# Tuning a nanobody against prephenate dehydrogenase

The starting design is a nanobody modelled against a mostly helical surface of prephenate dehydrogenase from Celerinatantimonas, possibly a single domain of the enzyme. Nothing here was measured: all structures and binding effects are computational predictions.

Target: MNQEKVIEQLKINIKAIYHKAVDADKVISAQQADGLGQFDKIFVNDSPFSTEADHFLPYVEELANDLLRLQQCEDEQDFKKVLETLVVKIELAHKTLASFKQLLG

Starting nanobody: QVQLVESGGGLVQPGGSLRLSCAASRSLSSSDMMGWYRQAPGKERESVASHIGPYYPRYADSVKGRFTISRDNAKNTVYLQMNSLKPEDTAVYYCTTIDFETQEASWGQGTQVTVSS

This is the structural model for those sequences.
């Protein structure tokens, strides 16, 4: 019943994360090209993401795939399970991108 | 709206190769994620390979080292090169795009790949 509203809010959130990730990745790529600043992975500790990358956009790709999977769920229990994990990933992505922007600041 | 048409599926023996093609009705930009999904009988549709922007392609663990996604921008065509095929790869393969500006997906109708002796 509320699934359509939830999906729309998730689209809004992932779109915002995408824009921030594009900006952050431009900076990361420029630093790598100059041999300045280097790190192996965005998340060094346990994270809910399956992705391990040194740029943000691959993580947004995982979020987009998770949203697509959520929209394919026919069972309410499956929907809730996928949603719970997706929300945690979105929150972490927002926090990490905000911290990254602060460091550039 | 993007229209996607897959081709190149078929029957192949284990250890064989196939190349799937996906023709897009318009040019795709760096904000479009290109992907291949598959669905085996009785299973959920799963991501196989995807690619966005200038980054390395990403693959499901079950196909790493065997499958390669690529793109021909002049032909607006995405490819999936599938090598060392196994019976477990039997599925309908779908080409997909996701517009990251809207999070809207487009799907092809699918092409059957059957790996059987």
């Amino acid at each position: 019943m509320n699934q359509e509203k939830v999906i729309e809010q998730l689209k809004i959130n992932i779109k915002a994360i995408y824009h921030k990730a594009v900006d952050a990745d431009k900076v990361i790529s420029a630093q790598q090209a100059d041999g300045l600043g280097q790190f192996d992975k965005i998340f060094v500790n346990d994270s809910p993401f399956s992705t391990e990358a040194d740029h943000f956009l691959p993580y947004v790709e995982e979020l987009a795939n998770d949203l697509l999977r959520l929209q394919q769920c026919e069972d309410e229990q499956d929907f809730k399970k996928v949603l719970e994990t997706l929300v945690v990933k979105i929150e972490l992505a927002h926090k990490t991108l905000a911290s990254f922007k602060q460091l550039l600041g | 709206q993007v229209q996607l048409v897959e081709s190149g599926g078929g029957l192949v023996q284990p250890g064989g190769s196939l190349r799937l093609s996906c023709a897009a009705s318009r040019s795709l930009s760096s904000s479009d994620m290109m992907g291949w999904y598959r669905q085996a009988p009785g299973k959920e549709r799963e991501s196989v390979a995807s690619h966005i922007g200038p980054y390395y392609p990403r693959y499901a663990d079950s196909v790493k080292g065997r499958f390669t996604i690529s793109r021909d921008n002049a032909k607006n065509t995405v490819y999936l090169q599938m090598n060392s095929l196994k019976p477990e790869d039997t599925a309908v393969y779908y080409c997909t795009t996701i517009d990251f500006e809207t999070q809207e997906a487009s799907w092809g109708q699918g092409t059957q790949v059957t790996v059987s002796s």

Numbering runs sequentially along each chain, without an antibody scheme. The nanobody's CDR2 lies over the target's Leu57, Pro58 and Glu61, with binder Ser50 hydrogen-bonding to Glu61. In CDR3, Phe100 rests on the target's Tyr18, Val60, Glu61 and Ala64, while its neighbours reach Lys11, Ile14 and His19. Framework residue Tyr37 meets the target's Asn65 and Leu68.

Each variant mutates the parent, meaning the best design so far.

## 1. Can I order I52V with Y55L without worrying about losing binding?

Yes, predicted binding holds steady, and the parent stays. In CDR2, the smaller Val52 still touches the target's Leu57 and Glu61, while Leu55 keeps Leu57 and adds His55 and Pro58. Binder Arg58 loses its hydrogen bond to target Thr51, so gains and losses may cancel.

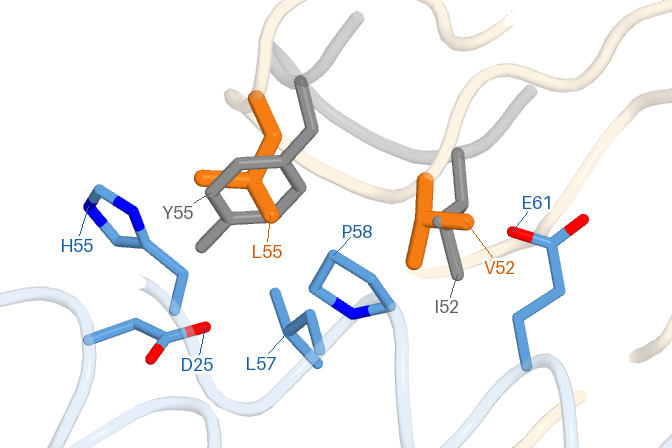
I52V and Y55L near target Leu57, Pro58 and Glu61, with old side chains gray, new ones orange and target residues blue. Only one of the repeated predictions is pictured each time, with dashes for its possible hydrogen bonds; a bond that most other predictions lack is treated as absent in the text.

## 2. Would S50A with R58W bind better or worse than the parent?

Far worse, by prediction, with no reliable placement on the target. In CDR2, Ala50 lacks the hydroxyl that bonded to target Glu61, and a bulky ring replaces the arginine that reached Thr51. Either could be responsible.

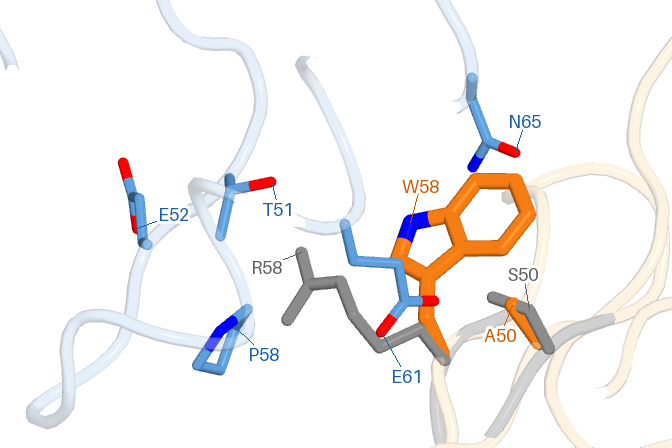
S50A and R58W laid onto the parent's pose, near target Thr51, Pro58 and Glu61.

## 3. What is the predicted binding consequence of I52L with F100E?

Decline. The model finds no convincing pose. Leucine is a mild change beside target Leu57, so the likelier culprit is Glu100, which brings a negative charge to a largely nonpolar patch bordered by the target's Glu61.

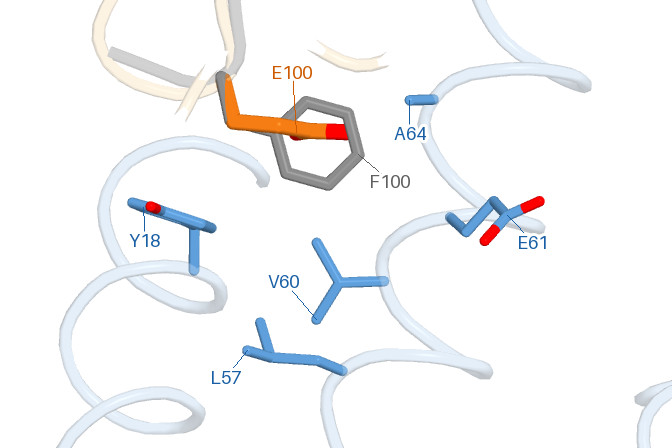
F100E near target Tyr18, Val60, Glu61 and Ala64.

## 4. Does S50R with R58N disrupt association with the target?

Yes, association is predicted to suffer, and the pose becomes uncertain. Arginine might seem a natural partner for target Glu61, but it may not fit where little Ser50 sat. Asn58 also shortens the binder's reach toward Thr51.

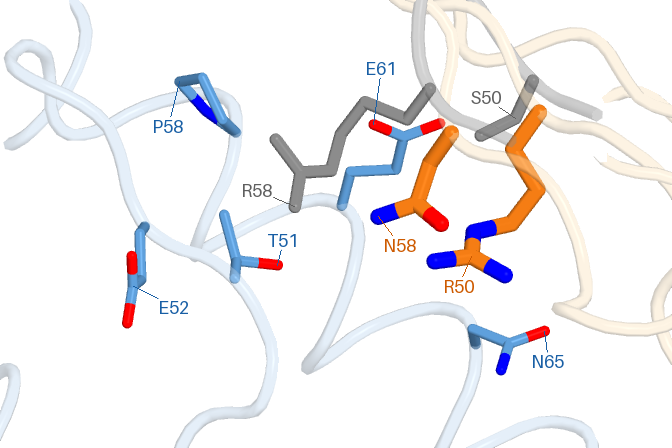
S50R and R58N near target Thr51, Glu61 and Asn65.

## 5. Does M33K with H51N strengthen the binder's hold?

No, predicted binding weakens, with no dependable pose. CDR1's Met33 lay against target Glu61, which CDR2's His51 only grazed. Lysine could be costly to bury there, though the two mutations cannot be separated.

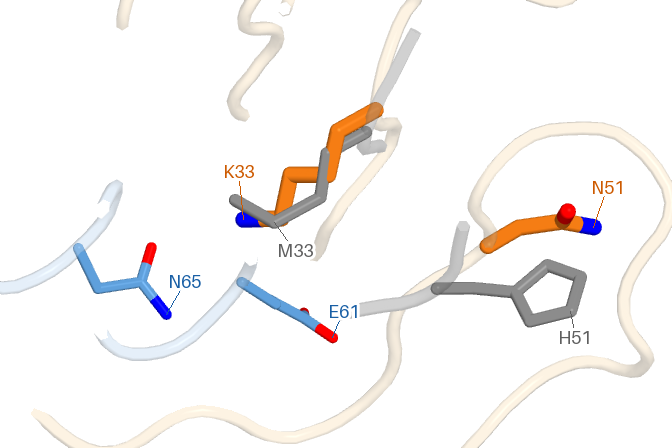
M33K and H51N near target Glu61 and Asn65.

## 6. Would Y55S with E101F make the binder better?

Probably not; the prediction is worse and the pose unresolved. Ser55 gives up the ring that covered target Leu57, and Phe101 cannot make Glu101's hydrogen bond to target His19. Changing both loops at once may cost too much.

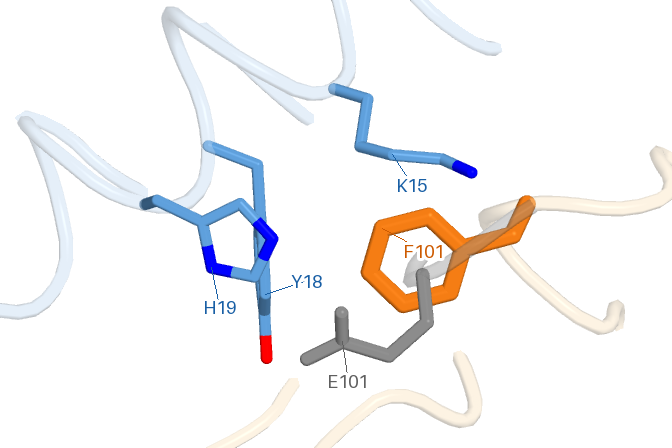
E101F near target Lys15, Tyr18 and His19.

## 7. Can I order S31Q with E101R without worrying about losing binding?

No, binding is expected to drop, and no clear pose emerges. CDR1's Ser31 only brushed target Tyr18. The charge reversal at binder position 101 is more suspect, since it replaces His19's partner and puts a positive charge near target Lys15.

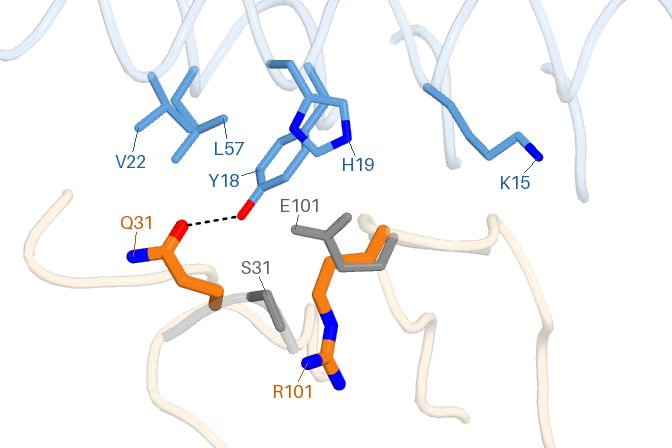
S31Q and E101R near target Lys15, Tyr18 and His19.

## 8. Would A105D bind better or worse than the parent?

Better, by prediction, so it becomes the parent. CDR3's Ala105 hardly reached target Leu68. Aspartate packs against it and forms a salt bridge with target Lys11, taking over from binder Glu104. The backbone of binder His51 also gains a hydrogen bond to Glu61, so the benefit may include better overall seating.

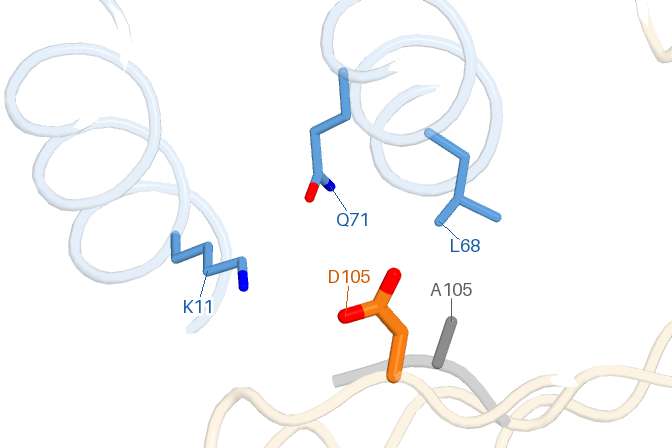
A105D near target Lys11, Leu68 and Gln71.

## 9. What is the predicted binding consequence of Y55W with I98V?

Decline, and a large one, leaving no trustworthy pose. The parent's Tyr55 hydrogen-bonds to target Asp25 and lies against His55, Leu57 and Pro58, where tryptophan may be too bulky. In CDR3, Val98 offers less side chain to cover the target's Ala64 and Leu68.

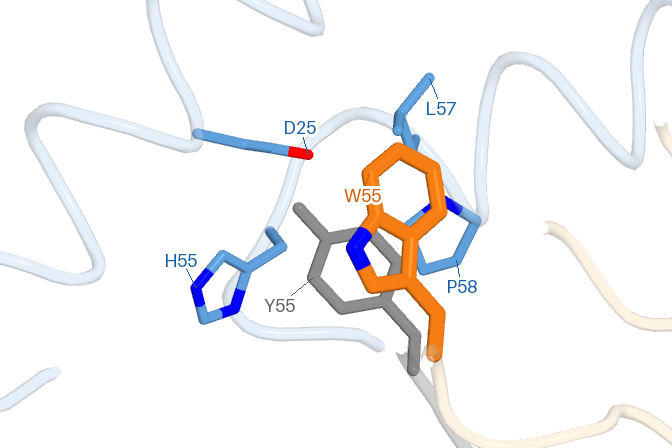
Y55W laid onto the parent's pose, near target Asp25, His55, Leu57 and Pro58.

## 10. Does R58K with F100M disrupt association with the target?

No, predicted association improves greatly, and both mutations carry forward. Where the parent's Arg58 rested only on target Glu61, Lys58 also touches Pro58 and hydrogen-bonds to Thr51. Met100 lets go of target Ile14 but keeps Tyr18, Val60 and Ala64, and its flexibility may suit that patch. Either mutation could drive the gain, which comes despite binder Asp105 losing its salt bridge and Glu101 its hydrogen bonds.

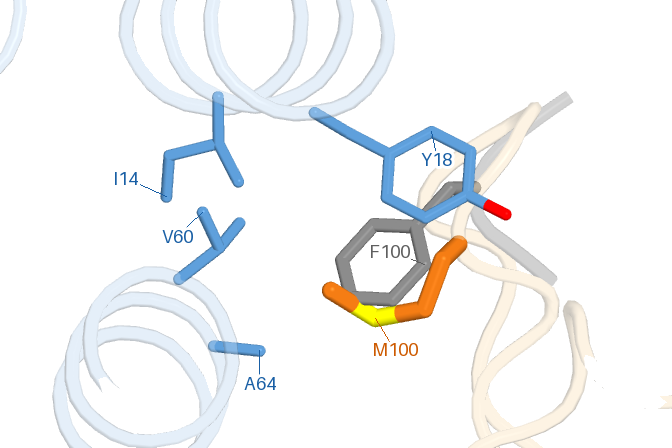
F100M near target Ile14, Tyr18, Val60 and Ala64.

## 11. Does I98F with Q103F strengthen the binder's hold?

No, predicted binding gets much weaker. In CDR3, Phe98 still touches target Ala64 and Leu68, while Phe103 keeps Lys11, Ile14 and Lys15 and adds Leu67. Framework Trp107 does lose Leu68, perhaps through crowding, but the contacts hardly explain so large a fall.

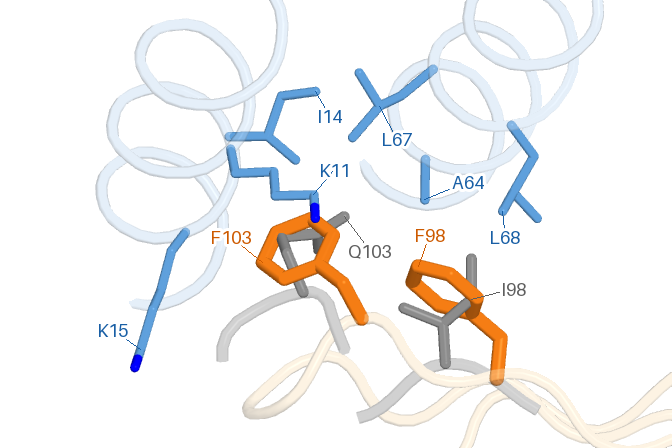
I98F and Q103F near target Lys11, Ile14, Ala64 and Leu68.

## 12. Would I52L with Q103M make the binder better?

Probably, yes; the prediction improves, making this the new parent. Leu52 keeps target Leu57 and Glu61 and adds a backbone hydrogen bond to Glu61. Met103 touches the same residues glutamine did, but its nonpolar chain may better suit target Ile14 and the hydrocarbon stems of Lys11 and Lys15. Binder Glu101 also regains His19. The credit belongs to the pair.

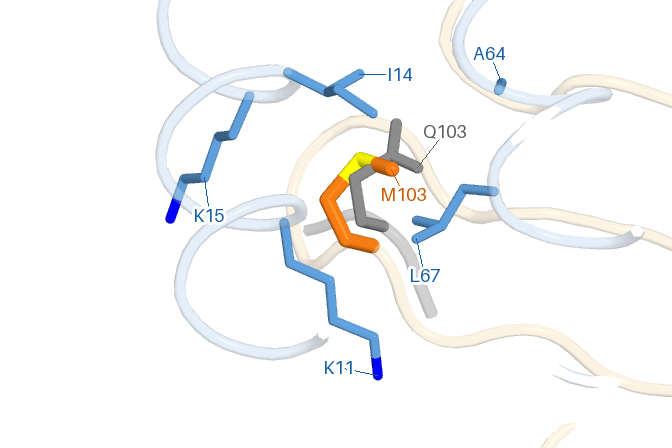
Q103M near target Lys11, Ile14 and Lys15.

## 13. Can I order H51K without worrying about losing binding?

Yes, binding is expected to stay level, so the parent remains. This CDR2 position bonds to target Glu61 through its backbone both before and after, which probably explains why the side chain matters little.

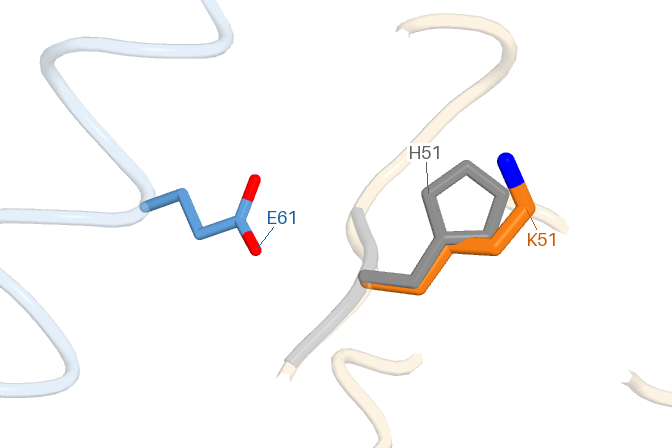
H51K near target Glu61.

## 14. Would K58N with E101Q bind better or worse than the parent?

Neither; predicted binding is about the same, and the parent stands. Asn58 loses the target's Thr51 and Pro58 but hydrogen-bonds to Glu61. Gln101 gives up bonds to target Lys15 and His19 and now only skims them. Those polar contacts appear dispensable here, perhaps because water can replace them.

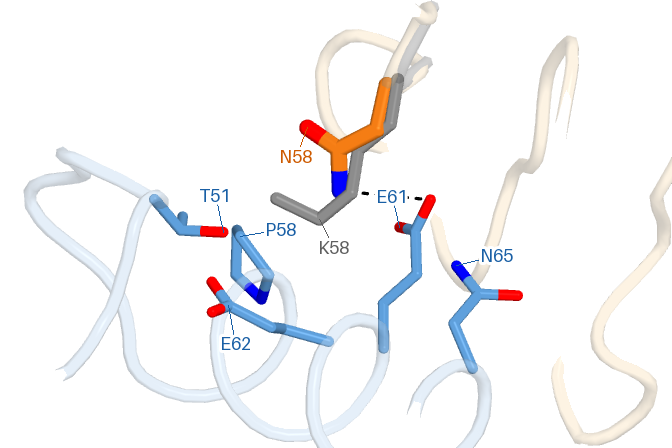
K58N near target Thr51, Pro58 and Glu61.

## 15. What is the predicted binding consequence of M33V with Y55S?

None, so neither mutation is kept. Val33 largely withdraws from target Glu61 and Ala64, and Ser55 retains only Pro58, losing Asp25, His55 and Leu57. Elsewhere, binder Thr96 reaches Leu68 and Asp105 hydrogen-bonds to Gln71, which may compensate.

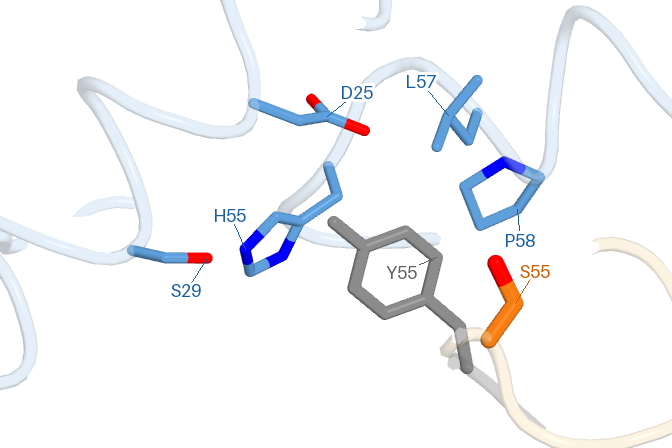
Y55S near target Asp25, His55, Leu57 and Pro58.

## 16. Does L52H with M100I disrupt association with the target?

Yes, predicted association suffers badly. His52 keeps target Leu57, adds Pro58 and hydrogen-bonds to Glu61, but the branched Ile100 holds only Tyr18 and loses Ala64. Binder Ser50 loses its bond to Asn65, and His51 its backbone bond to Glu61, suggesting the centre of the interface is unsettled.

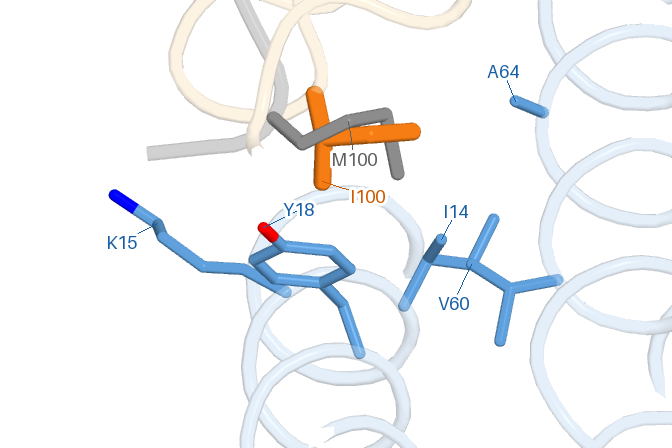
M100I near target Tyr18, Val60 and Ala64.

## 17. Does K58Q strengthen the binder's hold?

No, predicted binding stays roughly where it was, and Lys58 remains. Glutamine drops the hydrogen bonds to target Thr51 and the Pro58 backbone but still lies against Glu61. Neither those bonds nor the positive charge seems essential.

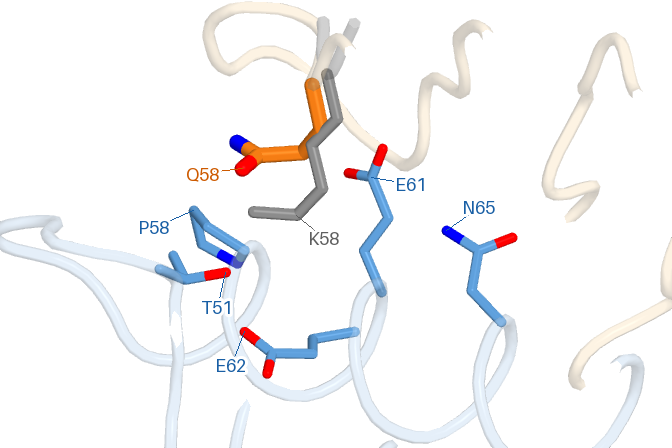
K58Q near target Thr51, Pro58 and Glu61.

## 18. Would L52V with E104P make the binder better?

Probably not; the prediction is far worse. Val52 loses target Leu57 and the backbone bond to Glu61, although binder Lys58 gains a salt bridge to Glu61. Position 104 has no stable target contact either way, but proline could distort CDR3, and neighbouring Met103 does lose target Lys15. Valine was tolerated in variant 1, which casts some suspicion on the proline.

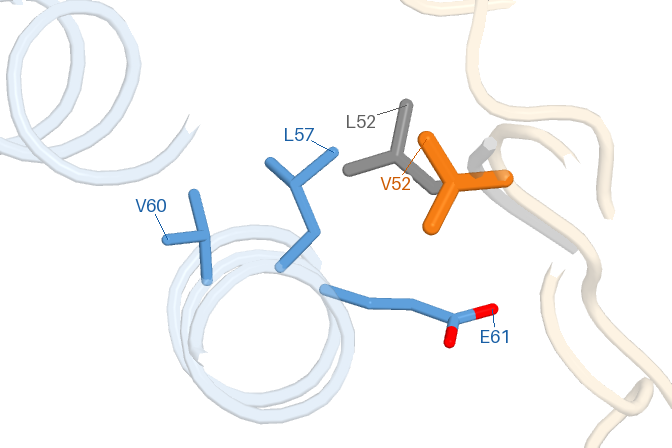
L52V near target Leu57, Val60 and Glu61.

## 19. Can I order L52K without worrying about losing binding?

No, predicted binding drops. Lys52 loses target Leu57 and scarcely touches Glu61, despite their opposite charges. Binder Ser50 and His51 also lose their hydrogen bonds to Glu61, and framework Glu44 ends up near the like-charged target Glu74. A nonpolar residue at 52 seems to help seat CDR2.

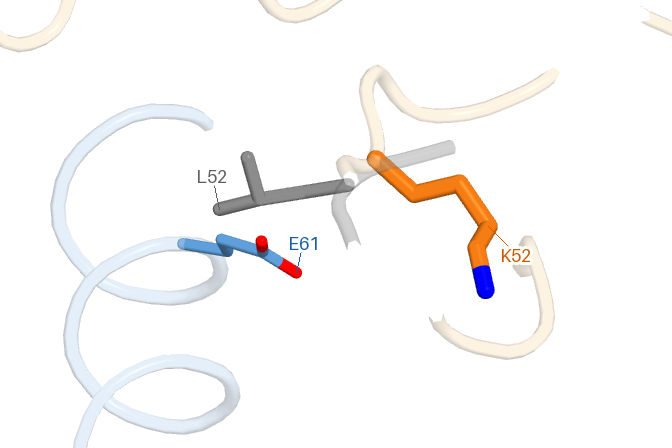
L52K near target Glu61, with the parent laid onto the new pose.

## What this target wants

The best design is variant 12, carrying I52L, R58K, F100M, Q103M and A105D. It has a confidently modelled interface and is predicted to bind far better than the start.

Final nanobody: QVQLVESGGGLVQPGGSLRLSCAASRSLSSSDMMGWYRQAPGKERESVASHLGPYYPKYADSVKGRFTISRDNAKNTVYLQMNSLKPEDTAVYYCTTIDMETMEDSWGQGTQVTVSS

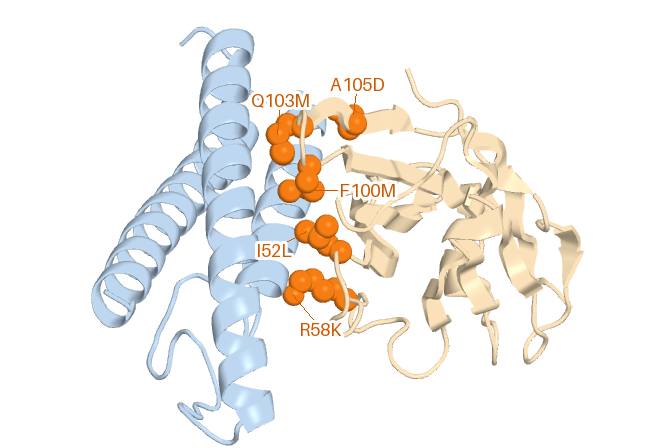
The final complex, with the target pale blue, the binder pale orange and side chains that differ from the start as orange spheres.

The predictions favor a binder anchored around the target's Glu61. In CDR2, that means a small hydrogen-bonding Ser50, backbone bonds from positions 51 and 52, and an aliphatic residue such as Leu52 against target Leu57.

In CDR3, they favor medium-sized nonpolar side chains: Ile98 over the target's Ala64 and Leu68, Met100 on Tyr18 and Ala64, and Met103 along Lys11, Ile14 and Lys15. Aspartate at binder position 105, beside target Leu68, helped on its own, although its salt bridge did not last. Binder positions 33, 51, 55, 58 and 101 tolerate some smaller or polar replacements.

The predictions argue against lysine at binder position 52. Judging from paired mutations, they also discourage replacing Ser50, putting glutamate or isoleucine at 100, arginine or phenylalanine at 101, or proline at 104, and adding bulk with tryptophan at 55 or 58 or phenylalanine at 98 and 103.